# A nanobody against a putative quinol monooxygenase

The surface covered by this nanobody ran from a helical stretch of the target across to its neighbouring strands and a loop, mixing exposed charges with hydrophobic side chains. The target was a putative quinol monooxygenase from Pseudomonadota. All the structures and binding effects we will discuss came from computation, not from measurement.

The target sequence: MTIVSKIAFFAARRGQEERLGQSLLALVALSRAEAGSLRYEILQDASDHGLWIAVEDWRSIEAYESHMGTEYVRGFLSMVPSLCDGEPDIRTYRKRSTTDSCPALNRQD

The starting nanobody: QLQLVESGGGLVQAGGSMRLSCAASRNIEYFEVGWHRQAPGKQRELVAKIYLIVTDYADSVKGRFTISRDNTKNTVYLQMNSLKVEDTAVYYCAATNVFTGETYWGQGTQVTVSS

A model of the two together, with the target as the first chain:
């Protein structure tokens, strides 16, 4: 099983910036609760508040596809025409770095 | 734009099998793709649909028909087993973009089941 990384780019329709953000943030707890979820983060562009991304790591392609097929994700997707200016751009990546190799910090409390 | 081309239809005896193909002109990963059929004098009805790993079937075909997809070929298949005369229809492929809601249709392929 190969970890599947996804970065999805969302551009809000004019006037829908906060609605898009709230709708994306509403996915976080449910997404992280899925057994196949390794990472699920929502980021907002620091300069253009209408630009949002989802950064996702899944245990396998099957885990990702199960996530995308859930009722709560399909519910979000049904709102995309009203929230987004154009289709979300979803790109697939292979994670080449690891976090489990991070050096331990030496510190005294 | 998305173009869909159905193939694989024809004449088959009752009890036989047939596989339909729906070839798409571009990647269809984020499309819900379905097979619909229309018999003479009847309304078009959904037969089967697939979105990623999720499939759904009309009750009349459950256990006999299987929908599947191959994203590397941009193609969706309908395997039809244990065919009955009442399965005779024009079969259409339809694909709906899950981000826009826009639906695209193929031109259809005739399936005729003889007794």
């Amino acid at each position: 099983m190969t970890i599947v990384s996804k970065i999805a780019f969302f551009a809000a329709r004019r006037g829908q910036e906060e609605r898009l953000g709230q709708s994306l943030l509403a996915l976080v707890a449910l997404s992280r609760a899925e057994a196949g979820s390794l990472r699920y983060e929502i980021l907002q562009d620091a300069s253009d508040h209408g630009l949002w991304i989802a950064v996702e790591d899944w245990r396998s392609i099957e885990a990702y596809e199960s996530h995308m097929g859930t009722e709560y994700v399909r519910g979000f997707l049904s709102m995309v025409p009203s929230l987004c200016d154009g289709e979300p751009d979803i790109r697939t990546y292979r994670k080449r770095s690891t976090t489990d190799s991070c050096p331990a910090l030496n510190r005294q409390d | 734009q998305l173009q869909l081309v159905e193939s694989g239809g024809g004449l088959v005896q009752a009890g036989g099998s047939m596989r339909l193909s729906c070839a798409a002109s571009r990647n269809i990963e984020y499309f819900e793709v379905g097979w619909h059929r229309q018999a003479p004098g009847k309304q078009r009805e959904l037969v089967a649909k697939i979105y990623l790993i999720v499939t759904d079937y009309a009750d009349s075909v459950k256990g006999r028909f299987t929908i599947s997809r191959d994203n590397t070929k941009n193609t969706v298949y309908l395997q039809m087993n244990s065919l009955k005369v009442e399965d005779t229809a024009v079969y259409y492929c339809a694909a709906t973009n899950v981000f826009t809601g826009e639906t695209y249709w193929g031109q259809g392929t005739q399936v005729t089941v003889s007794s």

Numbering is sequential along each chain and follows no antibody scheme. In the binder's CDR1, Glu29 and Glu32 formed salt bridges with target Lys6 and Arg74, respectively, while Tyr30 lay against target Tyr64, Met68 and Ile90. In CDR2, Tyr51, Leu52 and Ile53 covered the helical surface. In CDR3, Phe99 sat among target Leu77, Glu87, Pro88 and Ile90, flanked by binder Asn97 and Thr100.

Each variant was made by substitution in the best binder so far, which we will call the parent.

## Across the binding loops

Let us begin with E32T, I53Q and F99I, which together made predicted binding much weaker. In the parent, binder Glu32 had paired with target Arg74, Ile53 had rested against target Glu65 and Ser66, and Phe99 had supplied a broad ring beside the target loop. The variant could not be placed reliably. Losing a charge and an aromatic surface may have hurt, but the individual effects could not be separated.

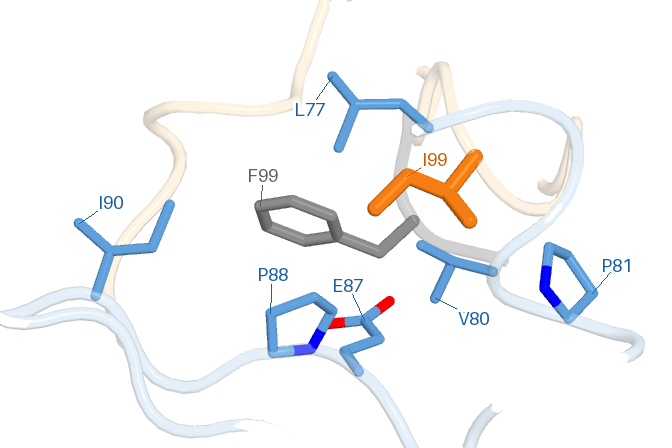
F99I is shown near target Leu77, Glu87, Pro88 and Ile90, with the old side chain gray, the new one orange and target residues blue. Here and below, any dashes link polar atoms that lie close in one sampled model; only those that persist from model to model count as bonds in the text.

The combination Y30N, L52F and T100S was predicted to weaken binding. Binder Tyr30 had hydrogen-bonded to target Lys6 and Tyr64, Leu52 had touched target Glu65 and Met68, and Thr100 had leaned on target Glu87. Asparagine was perhaps too small to cover the surface under the tyrosine ring, although no dependable structure emerged to check that idea.

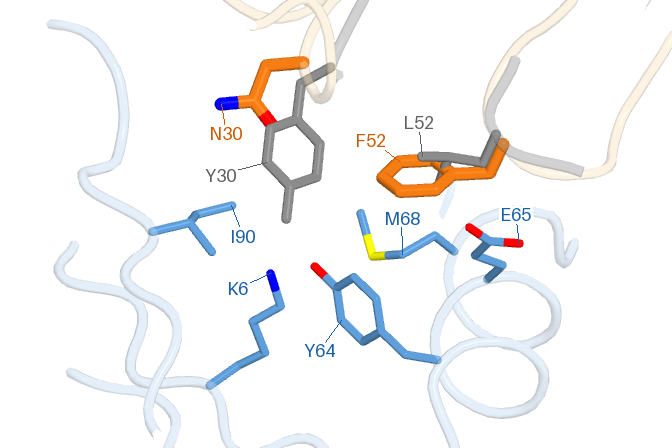
L52F and Y30N are shown with target Lys6, Tyr64, Glu65, Met68 and Ile90.

With V54F, predicted affinity increased. Binder Val54 in CDR2 had only grazed target Gly69, whereas phenylalanine lay against both Ser66 and Gly69. Next door, binder Ile53 gained a backbone hydrogen bond to target Glu65. Small residues leave a helix surface open to a flat ring, which plausibly explains the gain. This variant became the parent.

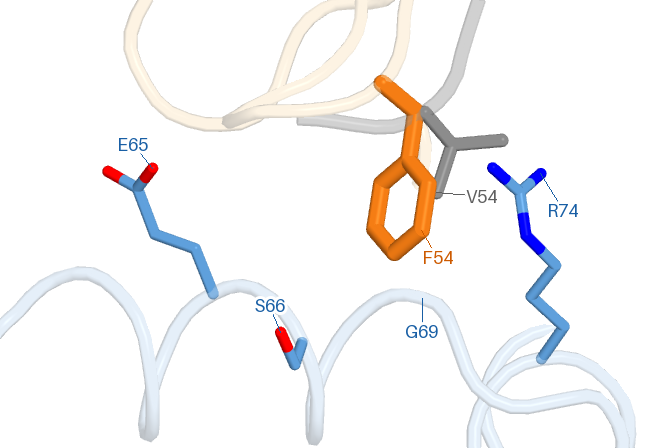
V54F is shown beside target Glu65, Ser66, Gly69 and Arg74.

Next came F54W, F99L and T100I, giving a much poorer predicted binder. Tryptophan enlarged the ring over target Ser66 and Gly69, leucine replaced the ring beside target Leu77 and Pro88, and isoleucine removed a hydroxyl near target Glu87. Any of these could have disturbed the fit, and the variant's position on the target remained uncertain.

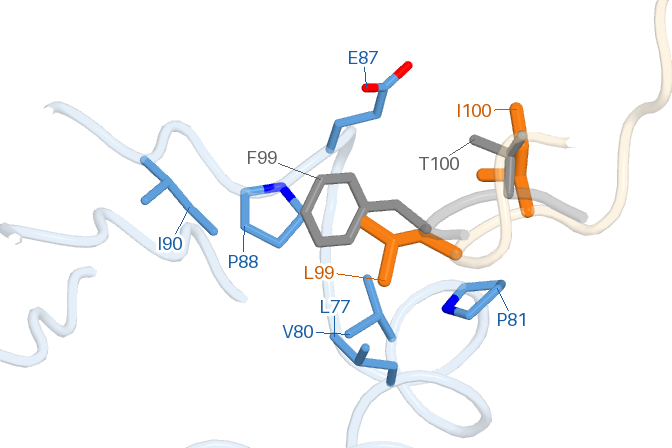
F99L and T100I are overlaid on the parent's pose, near target Leu77, Glu87, Pro88 and Ile90.

Together, Y30F, I53M and F99G were expected to reduce affinity sharply. They removed the hydroxyl facing target Lys6 and Tyr64, put a more flexible chain beside target Glu65 and Ser66, and deleted the side chain that had met target Leu77, Pro88 and Ile90. No trustworthy complex was obtained. Glycine was a natural suspect, since it can both leave a cavity and loosen a loop, but it was not tested alone.

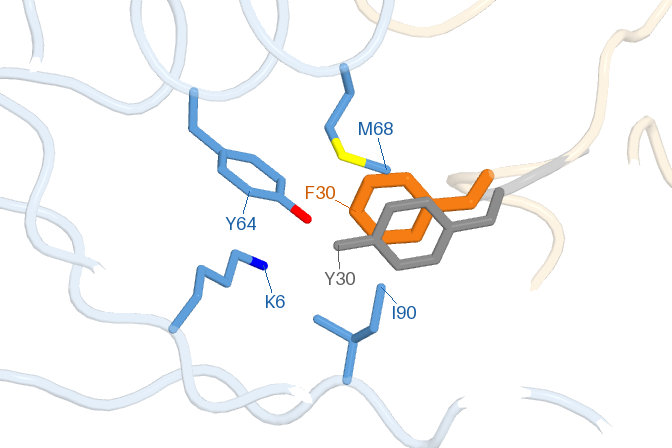
Y30F is overlaid on the parent's pose, with target Lys6, Tyr64, Met68 and Ile90.

## The target's helices and the Glu87 loop

Now consider Y51F on its own: predicted binding was far weaker. In the parent, binder Tyr51 lay against target Arg74 and hydrogen-bonded to the backbone of target Met68. Phenylalanine kept the ring but lacked the hydroxyl, and the variant had no well-defined placement. So small a chemical change suggested that this hydrogen bond was an important anchor.

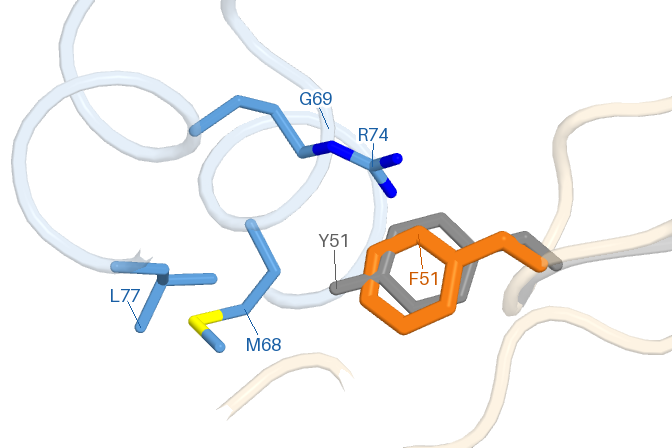
Y51F is shown with target Met68, Gly69, Arg74 and Leu77.

When I53V, N97Y and F99Y were combined, predicted affinity decreased greatly. Binder Ile53 had contacted target Glu65 and Ser66, Asn97 had hydrogen-bonded to target Glu87, and Phe99 had occupied the largely hydrophobic patch alongside. The tyrosines may have crowded CDR3 or buried a hydroxyl without a partner, though the modelled complex was too uncertain to tell.

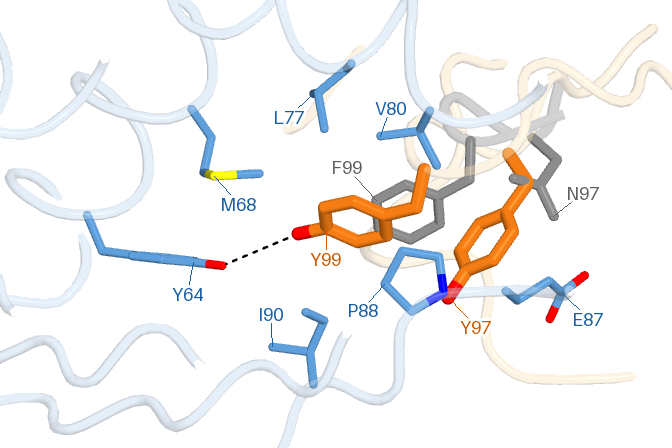
F99Y and N97Y are shown among target residues including Leu77, Glu87, Pro88 and Ile90.

The single substitution L52F was predicted to weaken binding severely. Binder Leu52 had fitted against target Glu65 and Met68, and no reliable contacts could be assigned to its replacement. One reading is that the larger, stiffer ring was hard to accommodate among the neighbours it had in this parent.

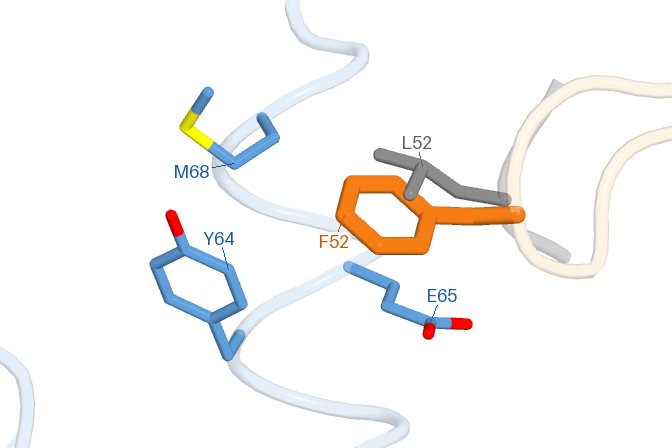
L52F is overlaid on the parent's pose, beside target Tyr64, Glu65 and Met68.

Back at binder position 51, Y51S produced a far poorer predicted binder. Serine offered a hydroxyl, but on a side chain probably too short to reach the backbone of target Met68, and it had no ring to lay against target Arg74. The variant found no settled orientation.

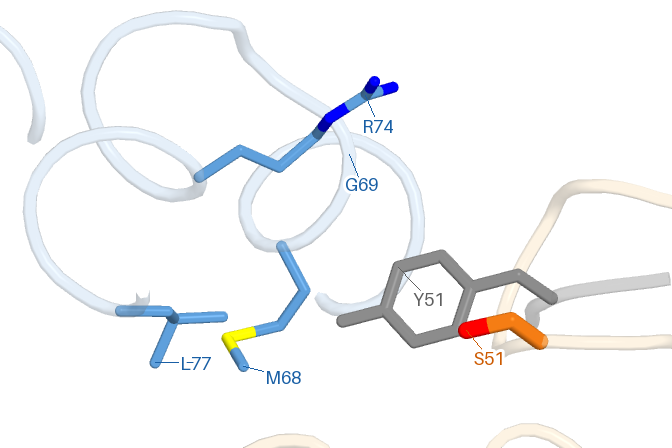
Y51S is shown near target Met68, Gly69, Arg74 and Leu77.

For Y51R, F54Y and T100L together, predicted binding was much weaker. This variant replaced the tyrosine linking target Met68 and Arg74, added a hydroxyl to the ring over target Ser66 and Gly69, and set a larger hydrophobic group by target Glu87. Its placement was unresolved, and the loss could not be pinned on any one substitution.

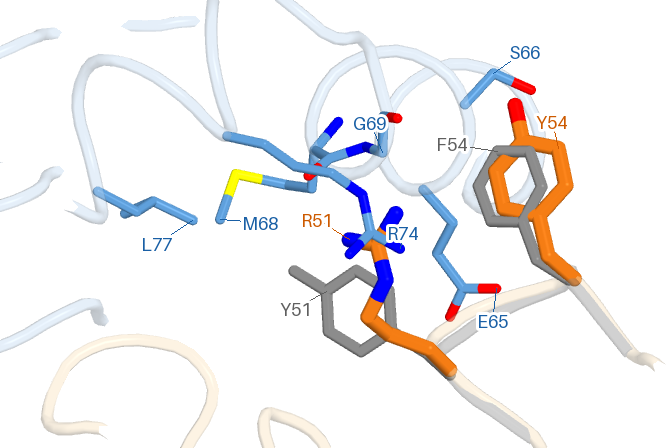
F54Y and Y51R are overlaid on the parent's pose, near target Ser66, Met68, Gly69 and Arg74.

The set L52V, F99L and T100V was expected to reduce affinity substantially. Valine shortened the side chain facing target Glu65 and Met68, leucine offered less surface to target Leu77, Pro88 and Ile90, and the other valine removed a polar group beside target Glu87. No convincing arrangement emerged. Hydrophobic character alone was apparently insufficient, and shape probably mattered too.

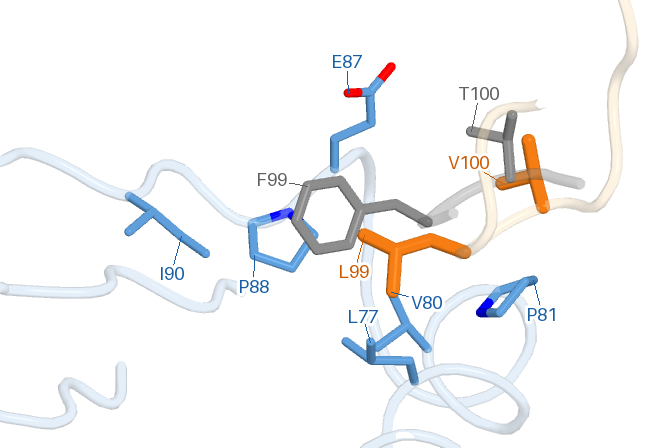
F99L and T100V are overlaid on the parent's pose, with target Leu77, Glu87, Pro88 and Ile90.

## Around target Arg74

Taken alone, Y51R caused a large decrease in predicted affinity. It exchanged the ring beside target Arg74 for a flexible chain with the same positive charge as that residue. Repulsion and loss of the tyrosine's hydrogen bond to target Met68 were both plausible causes, although the variant could not be positioned with any certainty.

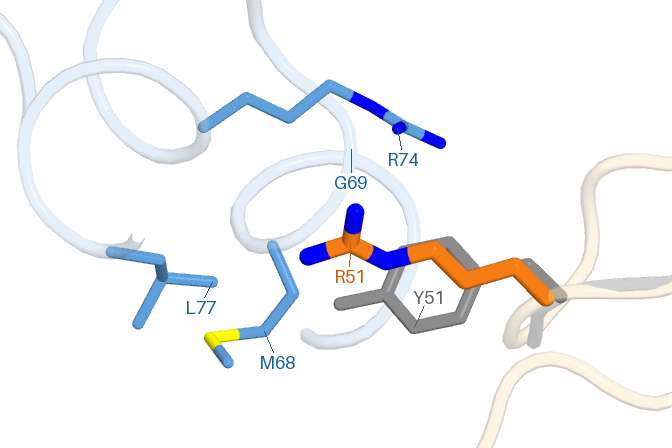
Y51R is shown with target Met68, Gly69, Arg74 and Leu77.

In CDR1, E32Q made predicted binding weaker. Binder Glu32 had formed a salt bridge with target Arg74 in the starting design, but in this parent it only brushed that residue. Glutamine made no consistent contact with the target. The direct contacts did not really explain the loss, though a longer-range attraction between the charges may have contributed.

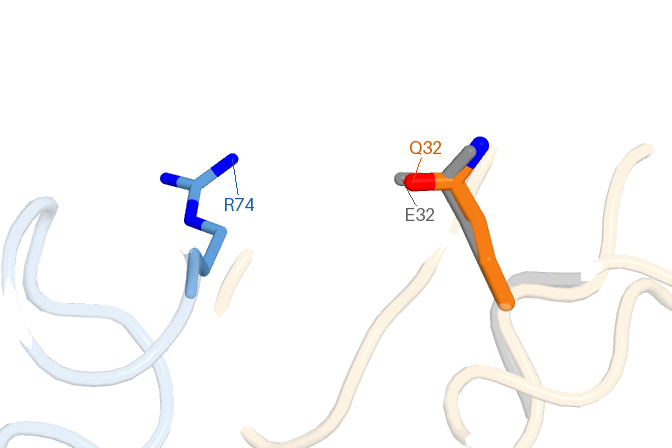
E32Q is shown beside target Arg74.

## Along the helix from target Glu62 to Gly69

The next variant carried Y30F, L52F and I53K, and predicted binding was much stronger. Binder Phe30 gave up the tyrosine's hydrogen bonds and its contact with target Tyr64, but stayed against target Met68 and Ile90. Binder Phe52 kept the leucine's contacts with target Glu65 and Met68 and also reached Tyr64. Binder Lys53 lost the backbone hydrogen bond to target Glu65 but lay along Glu62, Glu65 and Ser66, forming a salt bridge with Glu62 and a hydrogen bond to Ser66.

The surroundings adjusted as well. Binder Tyr51 now rested against target Met68, binder Phe54 reached target Glu65, and binder Glu29 no longer sat close to the like charge of that same glutamate.

Recall that L52F alone had been very unfavorable, and that Y30F had appeared in a much poorer combination. Perhaps removing the hydroxyl at position 30 made room for Phe52 near target Tyr64, while lysine suited the acidic helix. That remained an inference, because the substitutions arrived together. All three were carried forward, with Phe54, in the new parent.

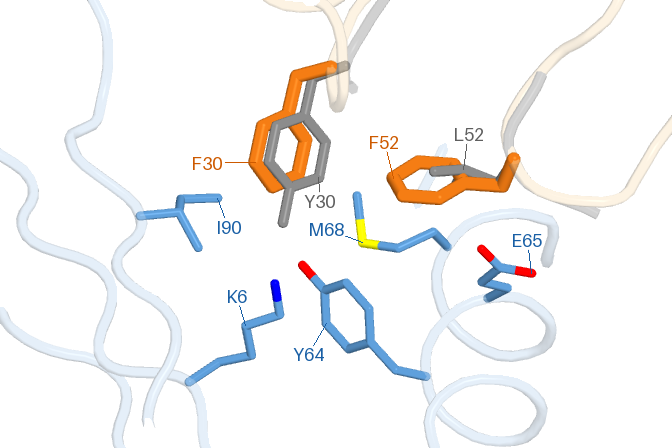
Y30F and L52F are shown with target Lys6, Tyr64, Glu65, Met68 and Ile90.

From there, K53H left predicted affinity essentially unchanged. Histidine gave up the lysine's contacts with target Glu62 and Ser66, but lay against target Glu65 and hydrogen-bonded to it through both backbone and side chain. The salt bridge therefore seemed replaceable by other polar contacts. With no clear gain, the parent kept Lys53.

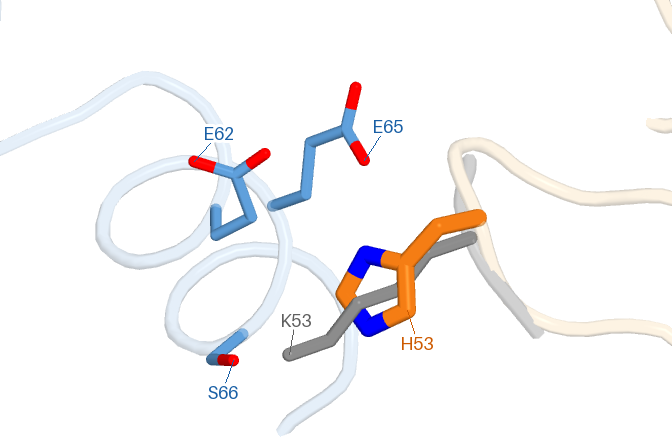
K53H is shown beside target Glu62, Glu65 and Ser66.

K53I, which restored the starting residue, was predicted to weaken binding greatly. Isoleucine could not reproduce the lysine's salt bridge with target Glu62 or its hydrogen bond to target Ser66, and no reliable binding geometry was found. Yet isoleucine had served in earlier parents. This suggested that the binder depended more on polar contacts here once Phe30 and Phe52 were present.

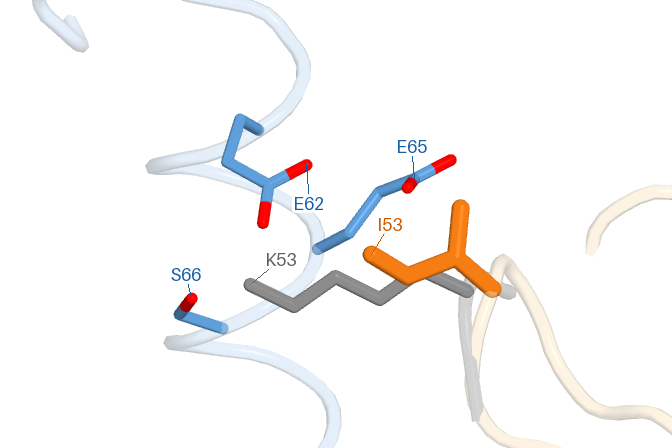
K53I is overlaid on the parent's pose, near target Glu62, Glu65 and Ser66.

With Y51D, the nanobody became a much poorer predicted binder. A negative charge might seem a good match for target Arg74, but binder Tyr51 had covered both Arg74 and Met68 while hydrogen-bonding to the Met68 backbone. Aspartate was probably too short and lacked a suitable hydrogen-bond donor, and its own contacts could not be established.

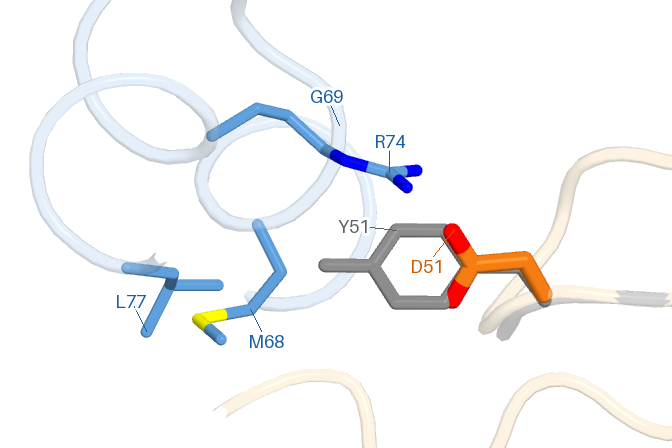
Y51D is overlaid on the parent's pose, with target Met68, Gly69, Arg74 and Leu77.

## The interface as a whole

The best design overall carried Y30F, L52F, I53K and V54F, and its predicted binding was far stronger than that of the starting nanobody. Its interface was modelled with confidence.

The final sequence: QLQLVESGGGLVQAGGSMRLSCAASRNIEFFEVGWHRQAPGKQRELVAKIYFKFTDYADSVKGRFTISRDNTKNTVYLQMNSLKVEDTAVYYCAATNVFTGETYWGQGTQVTVSS

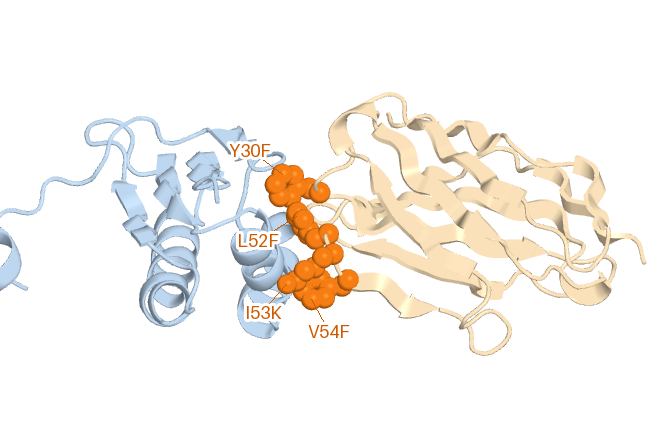
The final complex is shown with the target pale blue, the binder pale orange and the side chains that differ from the start as orange spheres.

So what did this target want from a binder? The predictions favored a CDR2 that laid aromatic rings along the helical surface and secured them with polar contacts. The clearest preference was for binder Tyr51, with its ring against target Arg74 and its hydroxyl reaching the Met68 backbone. Phenylalanine, serine, arginine and aspartate were all strongly disfavored there. Binder position 54 preferred phenylalanine to valine over target Ser66 and Gly69. Phenylalanines at binder positions 30 and 52 were favored when accompanied by lysine or histidine at 53, facing the target's glutamates. The choices to avoid were introducing Phe52 alone and pairing those two rings with Ile53.

Around that core, the favored design kept binder Glu29 paired with target Lys6, and glutamate was preferred to glutamine at binder position 32. It also kept binder Phe99 against target Leu77, Pro88 and Ile90, with binder Asn97 and Thr100 at target Glu87. Every variant that altered CDR3 was a poorer predicted binder, but each also carried substitutions elsewhere, so the predictions supported preserving that loop without showing which of its side chains mattered most.